# Designing a nanobody against a clostridial calycin

The target is a calycin from Clostridia, possibly a single domain of the protein: MEVKINIQTIQYNEYGERNVIKVKATGTLYEKKDNTYVLYKEKEDGKETTTSIKIESNKVTIKRFGEINSTMIFKTNQTINSNYATPQGMFVVETKTTKLNIENKEDIIIDIDYDIQIMDMFRGRNIIKINIYNYSV

The starting nanobody, numbered sequentially along its chain: DVQLVESGGGVVQPGGSLRLSCVASGYILLIVFMGWYRQAPGKEREKVAHIYFNGKPDYADSAKGRFTISRDESKNTVYLQMNSLRPEDTAAYYCRAIGFFLFAQYWGQGTLVTVSS

Folding the sequences together gives this model.
């Protein structure tokens, strides 16, 4: 099923500085074994990134494949350690999900609030809102 | 918000040199890589050089031996030293950064480089 995806991420660093990232895409929603999957692609300057969002009842997994491959796992009150692999080295990323809300109805609304630490080099907080919908007139 | 601001573009004769600068501001973030891209009139934007968080560079074939990318971490600044410039290097040059956060990609507004007699 074709869907539209809107993602807003509000980022705070440890100094309270704020950044906002917005993504709009069109993708595919499908269900497999009681889980909902959303897949979309982004292409910029000939480079393609594929994003997969796996939605479970109390867990969201976001995988990205492209110039940098990543897996992010969000589950309330869980600390997850992940590795980002780049051509020039690996980064250790720690996330602590403090809030996860999933509304899976006609529209899918996902709210994620989490703390992030990247090695000993960066600490921050991110708030993600994902809206997945099928507009027919 | 993250802003990337380029400077150092201009008009230069063939064989000349220019040094481009890109300053990241507005939000202190950890960058996976920063780099330079260029777009000549009527062409697609192409990679020129990347520099990764560990200081290692990566160059397009067109830049090898003539261009040097470097980074000043204390200023969140990336430089592109362009030597032996040719008319074919005439383009708008854009700074790009990729952060560690999901969906984090940033572009500057560009700086124009013109190589002509």
């Amino acid at each position: 099923m074709e869907v539209k995806i809107n993602i807003q991420t509000i980022q705070y660093n440890e100094y309270g500085e704020r950044n906002v990232i917005k993504v709009k895409a069109t993708g595919t929603l499908y269900e497999k074994k009681d889980n909902t999957y959303v897949l979309y692609k982004e292409k910029e300057d000939g480079k393609e990134t594929t994003t997969s969002i796996k939605i479970e009842s109390n867990k969201v997994t976001i995988k990205r494949f492209g110039e940098i491959n990543s897996t992010m796992i969000f589950k309330t009150n869980q600390t997850i350690n992940s590795n980002y692999a780049t051509p020039q080295g690996m980064f250790v990323v720690e996330t602590k999900t403090t809030k996860l809300n999933i509304e899976n109805k006609e529209d899918i609304i996902i709210d994620i609030d989490y703390d992030i630490q990247i090695m000993d080099m960066f600490r921050g907080r991110n708030i993600i809102k994902i809206n997945i919908y099928n507009y027919s007139v | 918000d993250v802003q990337l601001v380029e400077s150092g573009g201009g008009v230069v004769q063939p064989g000349g040199s220019l040094r481009l600068s890109c300053v990241a501001s507005g939000y202190i973030l950890l960058i996976v890589f920063m780099g330079w891209y260029r777009q000549a009139p009527g062409k697609e934007r192409e990679k020129v050089a990347h520099i990764y968080f560990n200081g290692k560079p990566d160059y397009a074939d067109s830049a090898k031996g003539r261009f040097t990318i470097s980074r000043d971490e204390s200023k969140n600044t990336v430089y592109l030293q362009m030597n032996s410039l040719r008319p074919e290097d005439t383009a708008a040059y854009y700074c790009r950064a990729i952060g560690f956060f999901l969906f984090a990609q940033y572009w500057g507004q560009g700086t124009l480089v013109t190589v002509s007699s």

All structures and effects on binding here are computed predictions, and none has been tested in the lab.

## Candidate 1: F53N

Does F53N in CDR2 make the nanobody a worse binder? Yes, it is predicted to bind worse. The binder's F53 rests against target F91, whereas the asparagine variant has no reliable modeled pose. A small polar amide is probably a poor partner for that aromatic ring. The starting design remains the parent sequence.

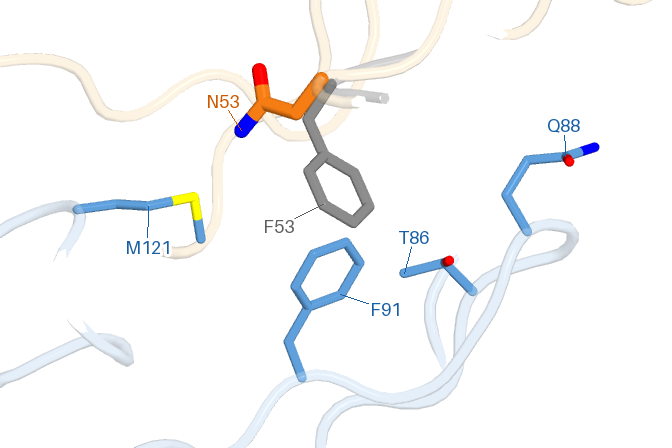
F53N near target T86, Q88, F91 and M121, with the old side chain in gray, the new one in orange and target residues in blue. In every panel, a dashed line is a polar contact in that particular model; a bond that most other predictions lack is treated as absent in the text.

## Candidate 2: F100G

Does F100G in CDR3 make the complex less stable? No, predicted stability is about the same. The binder's F100 lies against target Y84, F91 and I118 and makes a backbone hydrogen bond to Y84. Glycine only grazes target Q11 and Y84.

The pose shifts, and the binder's N-terminus loses its hydrogen bonds. However, binder F101 reaches target M72 and F74, and binder Y52 meets target T86, which may offset the losses. The substitution is not kept.

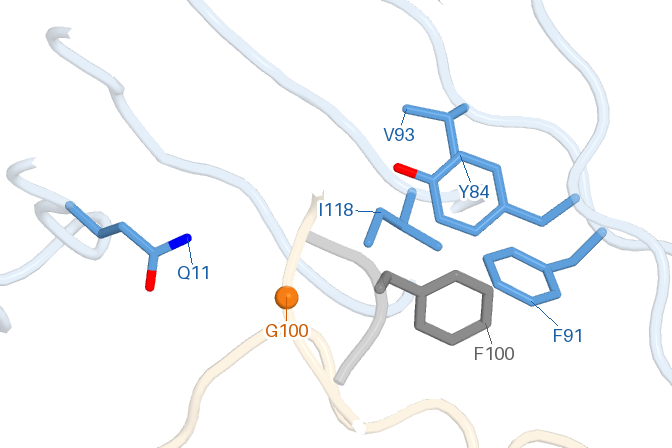
F100G with target Q11, Y84, F91, V93 and I118.

## Candidate 3: F101Y

Does F101Y reduce affinity for the target? Yes, predicted affinity falls. In CDR3, the binder's F101 sits against target Q11, I116 and F122, and with tyrosine the model finds no convincing pose. The added hydroxyl may be hard to accommodate in such largely nonpolar surroundings. The parent sequence stands.

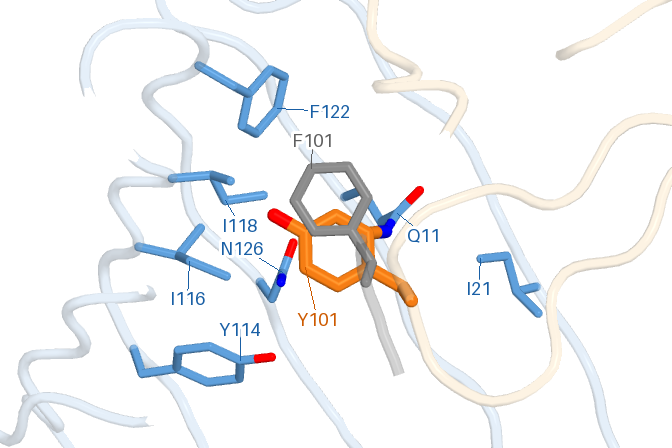
F101Y among target residues including Q11, I116, I118 and F122.

## Candidate 4: F53I/I98F

Is the nanobody a worse binder with F53I/I98F? No, it is predicted to bind better. In CDR2, I53 keeps the contact with target F91 and adds M121. In CDR3, F98 settles against target I68, which I98 only brushed.

The pose shifts here too. The N-terminal hydrogen bonds disappear, while binder L29 gains target N13 and F122, and binder L30 gains target I116. Fuller hydrophobic packing is a plausible explanation, though neither substitution can be credited alone. The pair enters the parent sequence.

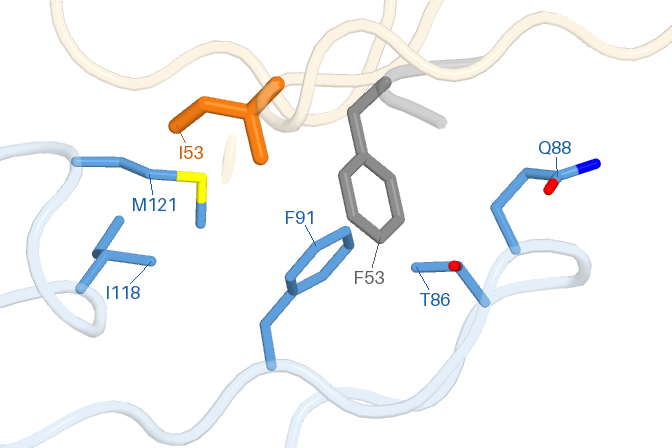
The F53I substitution with target T86, Q88, F91, I118 and M121.

## Candidate 5: F33W/Y52F

Does F33W/Y52F destabilize the association? Yes, the complex is predicted to be far less stable, and no dependable pose emerges. In the parent sequence, F33 in CDR1 lightly touches target E67 and I68, while Y52 in CDR2 lies along target T86, P87 and Q88. Tryptophan may be too bulky, or the tyrosine hydroxyl may matter, but this pair cannot separate the two. Both are discarded.

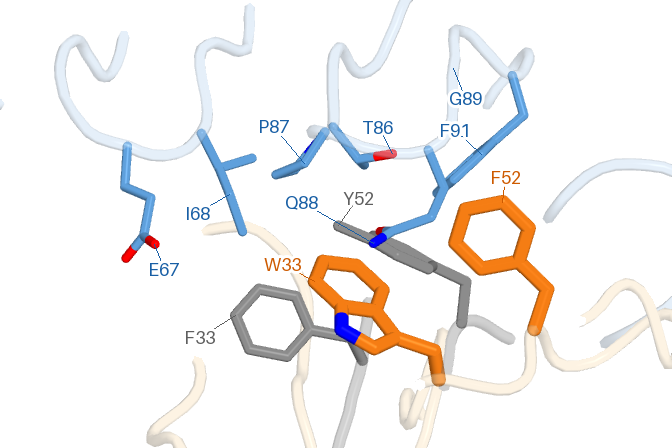
F33W/Y52F with target E67, I68, F91 and the stretch from T86 to G89.

## Candidate 6: I28G/F33S

Does I28G/F33S in CDR1 lower affinity? Yes, predicted affinity drops sharply, with no trustworthy pose. The contacts do not explain this, since binder I28 now has no consistent partner and binder F33 only skims target E67 and I68. Removing two large side chains might loosen the loop itself. The parent sequence is unchanged.

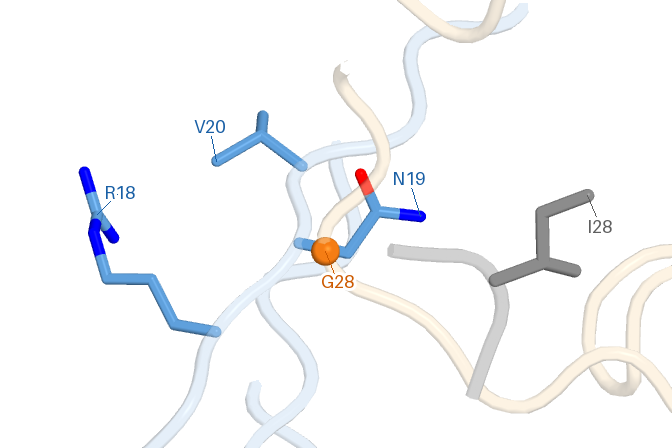
I28G near target R18, N19 and V20, with the variant laid onto the parent's pose.

## Candidate 7: F101N

Does F101N leave the nanobody a worse binder? Yes, it is expected to bind worse. In the current pose, binder F101 nestles among target S70, M72, Y84, V93 and I116, and its backbone hydrogen-bonds to target R64 and Y84.

Asparagine trades all of that for a contact with target Q11. Binder F100 picks up target V93, but this apparently cannot replace a ring in a mostly hydrophobic pocket. F101 stays.

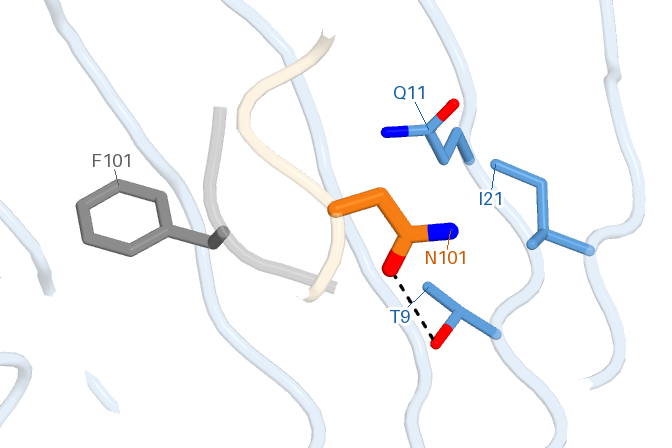
F101N with target T9, Q11 and I21, with the old binder laid onto the new pose.

## Candidate 8: A104S

Is the association less stable with A104S in CDR3? Yes, modeled stability declines. The binder's alanine just reaches target I21, and serine makes only glancing contact with target I21 and R64.

Elsewhere, binder I28 gains target E17, but binder L29 loses target N13, and binder F101 loses both its packing and its hydrogen bond with target Y84. The new hydroxyl may disturb the loop without earning a bond to the target. Alanine is retained.

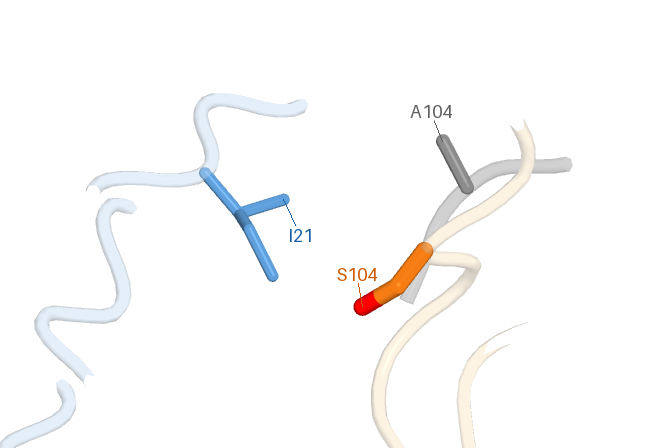
A104S beside target I21.

## Candidate 9: F101Y

Does F101Y reduce affinity in the current parent sequence? Yes, the prediction is again for weaker binding. This time there is a pose, but the binder's tyrosine leaves the pocket around target M72, Y84 and V93. It hydrogen-bonds to target T9 and lies against T9, Q11, I21 and I128.

Binder F100 and F103 gain contacts, while L29, L30 and L102 lose some. Together with the asparagine result, this suggests that position 101 needs a wholly nonpolar side chain. Phenylalanine remains.

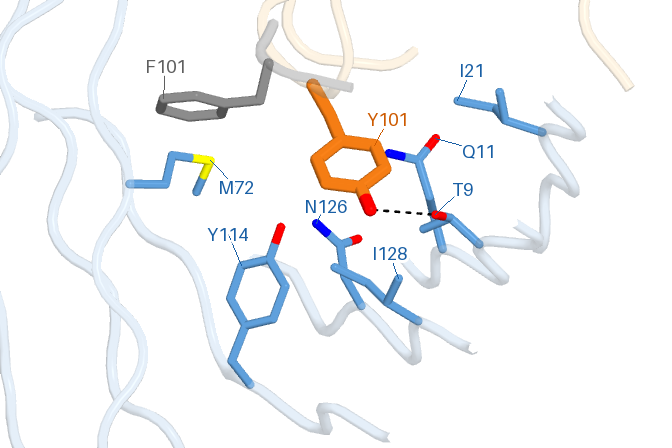
F101Y with target residues including T9, Q11, I21, M72 and I128.

## Candidate 10: L30F/F33L

Is the nanobody a poorer binder after L30F/F33L in CDR1? Yes, it is predicted to bind far worse and has no well-defined pose. Binder L30 fits against target I116, I118 and F122, while binder F33 makes little contact with target E67 and I68. A rigid ring could crowd the patch that L30 occupies, though either substitution might be responsible. Neither is carried forward.

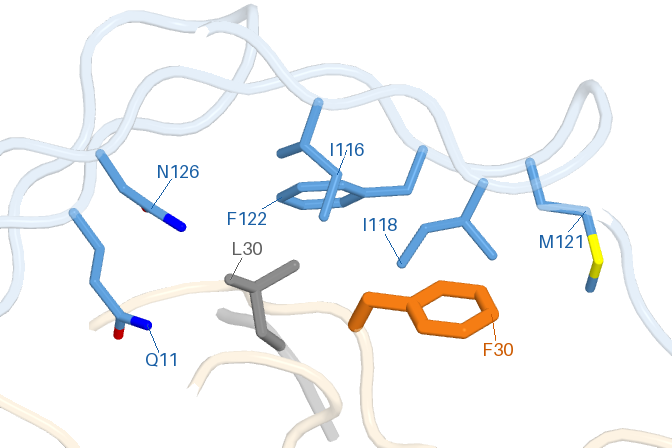
The L30F substitution with target residues including I116, I118, M121 and F122.

## Candidate 11: F103E

Does F103E in CDR3 make the complex less stable? No, it is predicted to become more stable. The binder's F103 leans on target Q11 and I21. Glutamate keeps the I21 contact and hydrogen-bonds to Q11, so this partly polar site seems to suit a chain with a polar tip.

Nearby, binder F100 gains target M72 and V93, and binder F98 gains target E67. These gains may also contribute, although binder F101 loses target Y84 and binder R45 loses its packing against target D45. F103E joins the parent sequence.

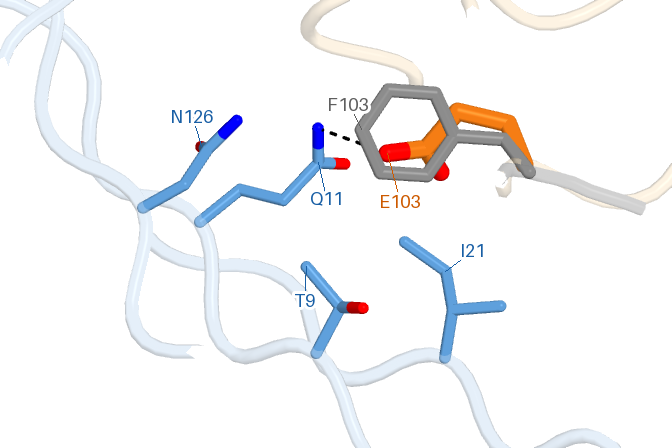
F103E with target T9, Q11, I21 and N126.

## Candidate 12: Y52Q

Does Y52Q in CDR2 cost affinity? Yes, computed affinity is lower. The binder's tyrosine spans target T86, P87 and Q88, whereas glutamine touches only Q88 and hydrogen-bonds to it.

Other contacts reshuffle. For example, binder F101 regains its bond to target Y84, while binder E103 loses its bond to target Q11. A new hydrogen bond seems a poor exchange for the ring's broad coverage, and Y52 stays.

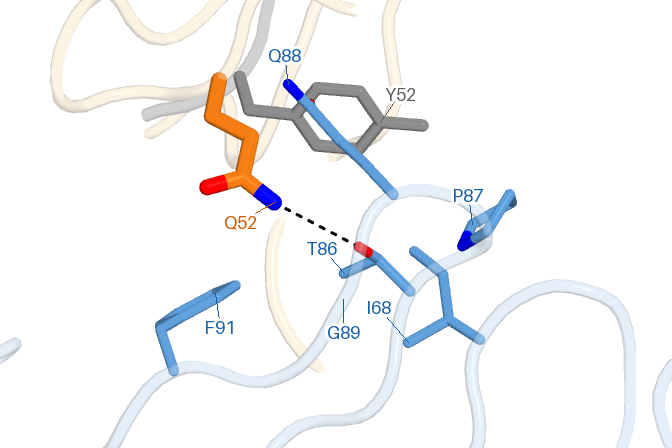
Y52Q with target I68, T86, P87, Q88, G89 and F91.

## Candidate 13: Q105S

Does Q105S in CDR3 make for a worse binder? No, it is predicted to bind better. Binder Q105 simply rests against target E44, while serine hydrogen-bonds to it through both backbone and side chain. Binder R96 also gains a salt bridge to E44, perhaps because the shorter side chain allows a closer approach.

Binder L102 exchanges target I62 for I7. Binder E103 loses its hydrogen bond to target Q11, so that bond appears dispensable. Q105S is carried forward.

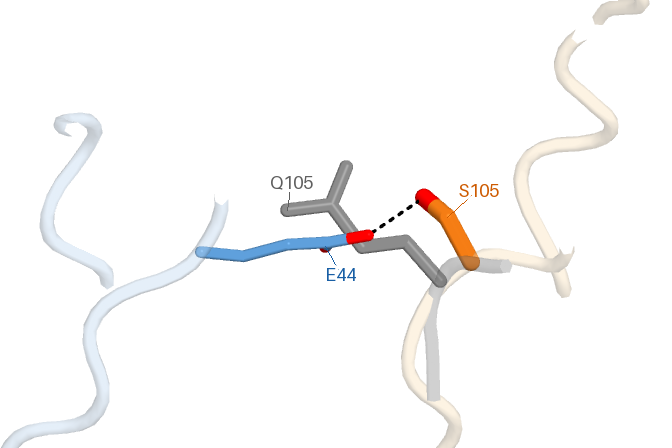
Q105S beside target E44.

## Candidate 14: R96W

Is the association weakened by R96W in CDR3? Yes, it is predicted to be much less stable. Binder R96 forms salt bridges with both target E44 and E67, and the tryptophan variant yields no credible pose. A bulky neutral ring cannot pair with those two negative charges, which likely accounts for the loss. Arginine stays.

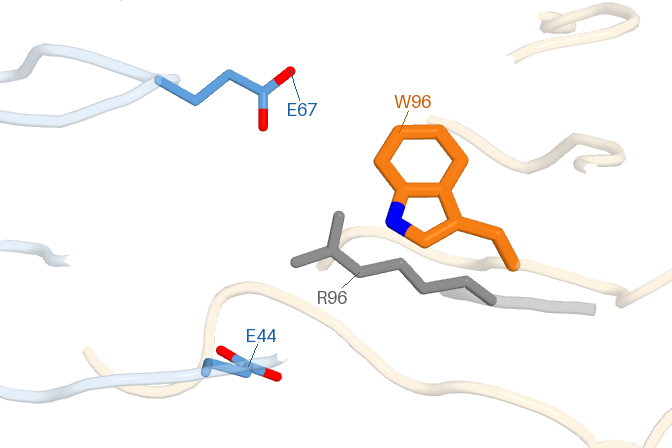
R96W with target E44 and E67.

## Candidate 15: F33I

Does F33I in CDR1 reduce affinity? No, predicted affinity rises. Binder F33 only grazes target I68, whereas isoleucine makes firm contact with it. Binder K56 and P57 lose their contacts with target Q88, apparently at a tolerable cost.

The branched side chain may simply fit this spot better. Tryptophan, serine and leucine each appeared here only alongside another substitution, so their own effects remain unknown. F33I is kept.

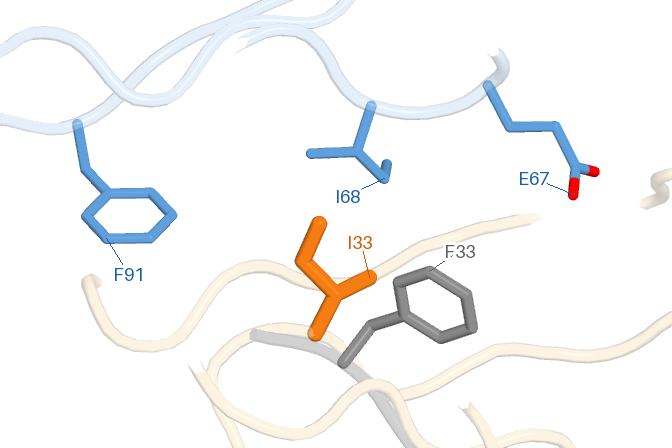
F33I with target E67, I68 and F91.

## What this target wants from a binder

The best design carries F33I/F53I/I98F/F103E/Q105S. It has a confidently modeled interface and is predicted to bind far better than the starting nanobody.

Its sequence is: DVQLVESGGGVVQPGGSLRLSCVASGYILLIVIMGWYRQAPGKEREKVAHIYINGKPDYADSAKGRFTISRDESKNTVYLQMNSLRPEDTAAYYCRAFGFFLEASYWGQGTLVTVSS

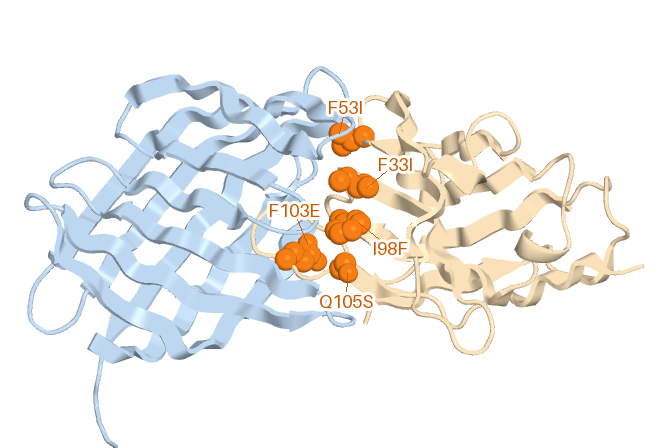
The whole final complex, with the target in pale blue, the binder in pale orange and the side chains that differ from the start as orange spheres.

The predictions favor a hydrophobic CDR3 tip set against the target's strands. Binder F101 ends up against target I62, R64, M72 and F74, and does better than tyrosine or asparagine. Beside it, binder F100 covers target M72, Y84, V93 and I116, although glycine was tolerated there in the starting design.

Around this core, the models favor well-fitted nonpolar side chains: binder I33 and F98 on target I68, binder I53 on target F91, I118 and M121, and binder L30 on target I118 and F122. Tyrosine is preferred at binder position 52, where it covers target T86, G89 and F91 and hydrogen-bonds to T86.

The target's acidic patch favors charged and hydrogen-bonding partners. Binder R96 bridges target E44 and E67, binder S105 and W107 bond to E44, and binder R45 pairs with target D45. Near target Q11 and I21, glutamate is preferred to phenylalanine at binder position 103.

The predictions argue against polar replacements at binder positions 53, 101 and 104, against trading the ring of Y52 for an amide, and against replacing R96 with a bulky neutral residue. The paired substitutions F33W/Y52F, I28G/F33S and L30F/F33L are also strongly disfavored.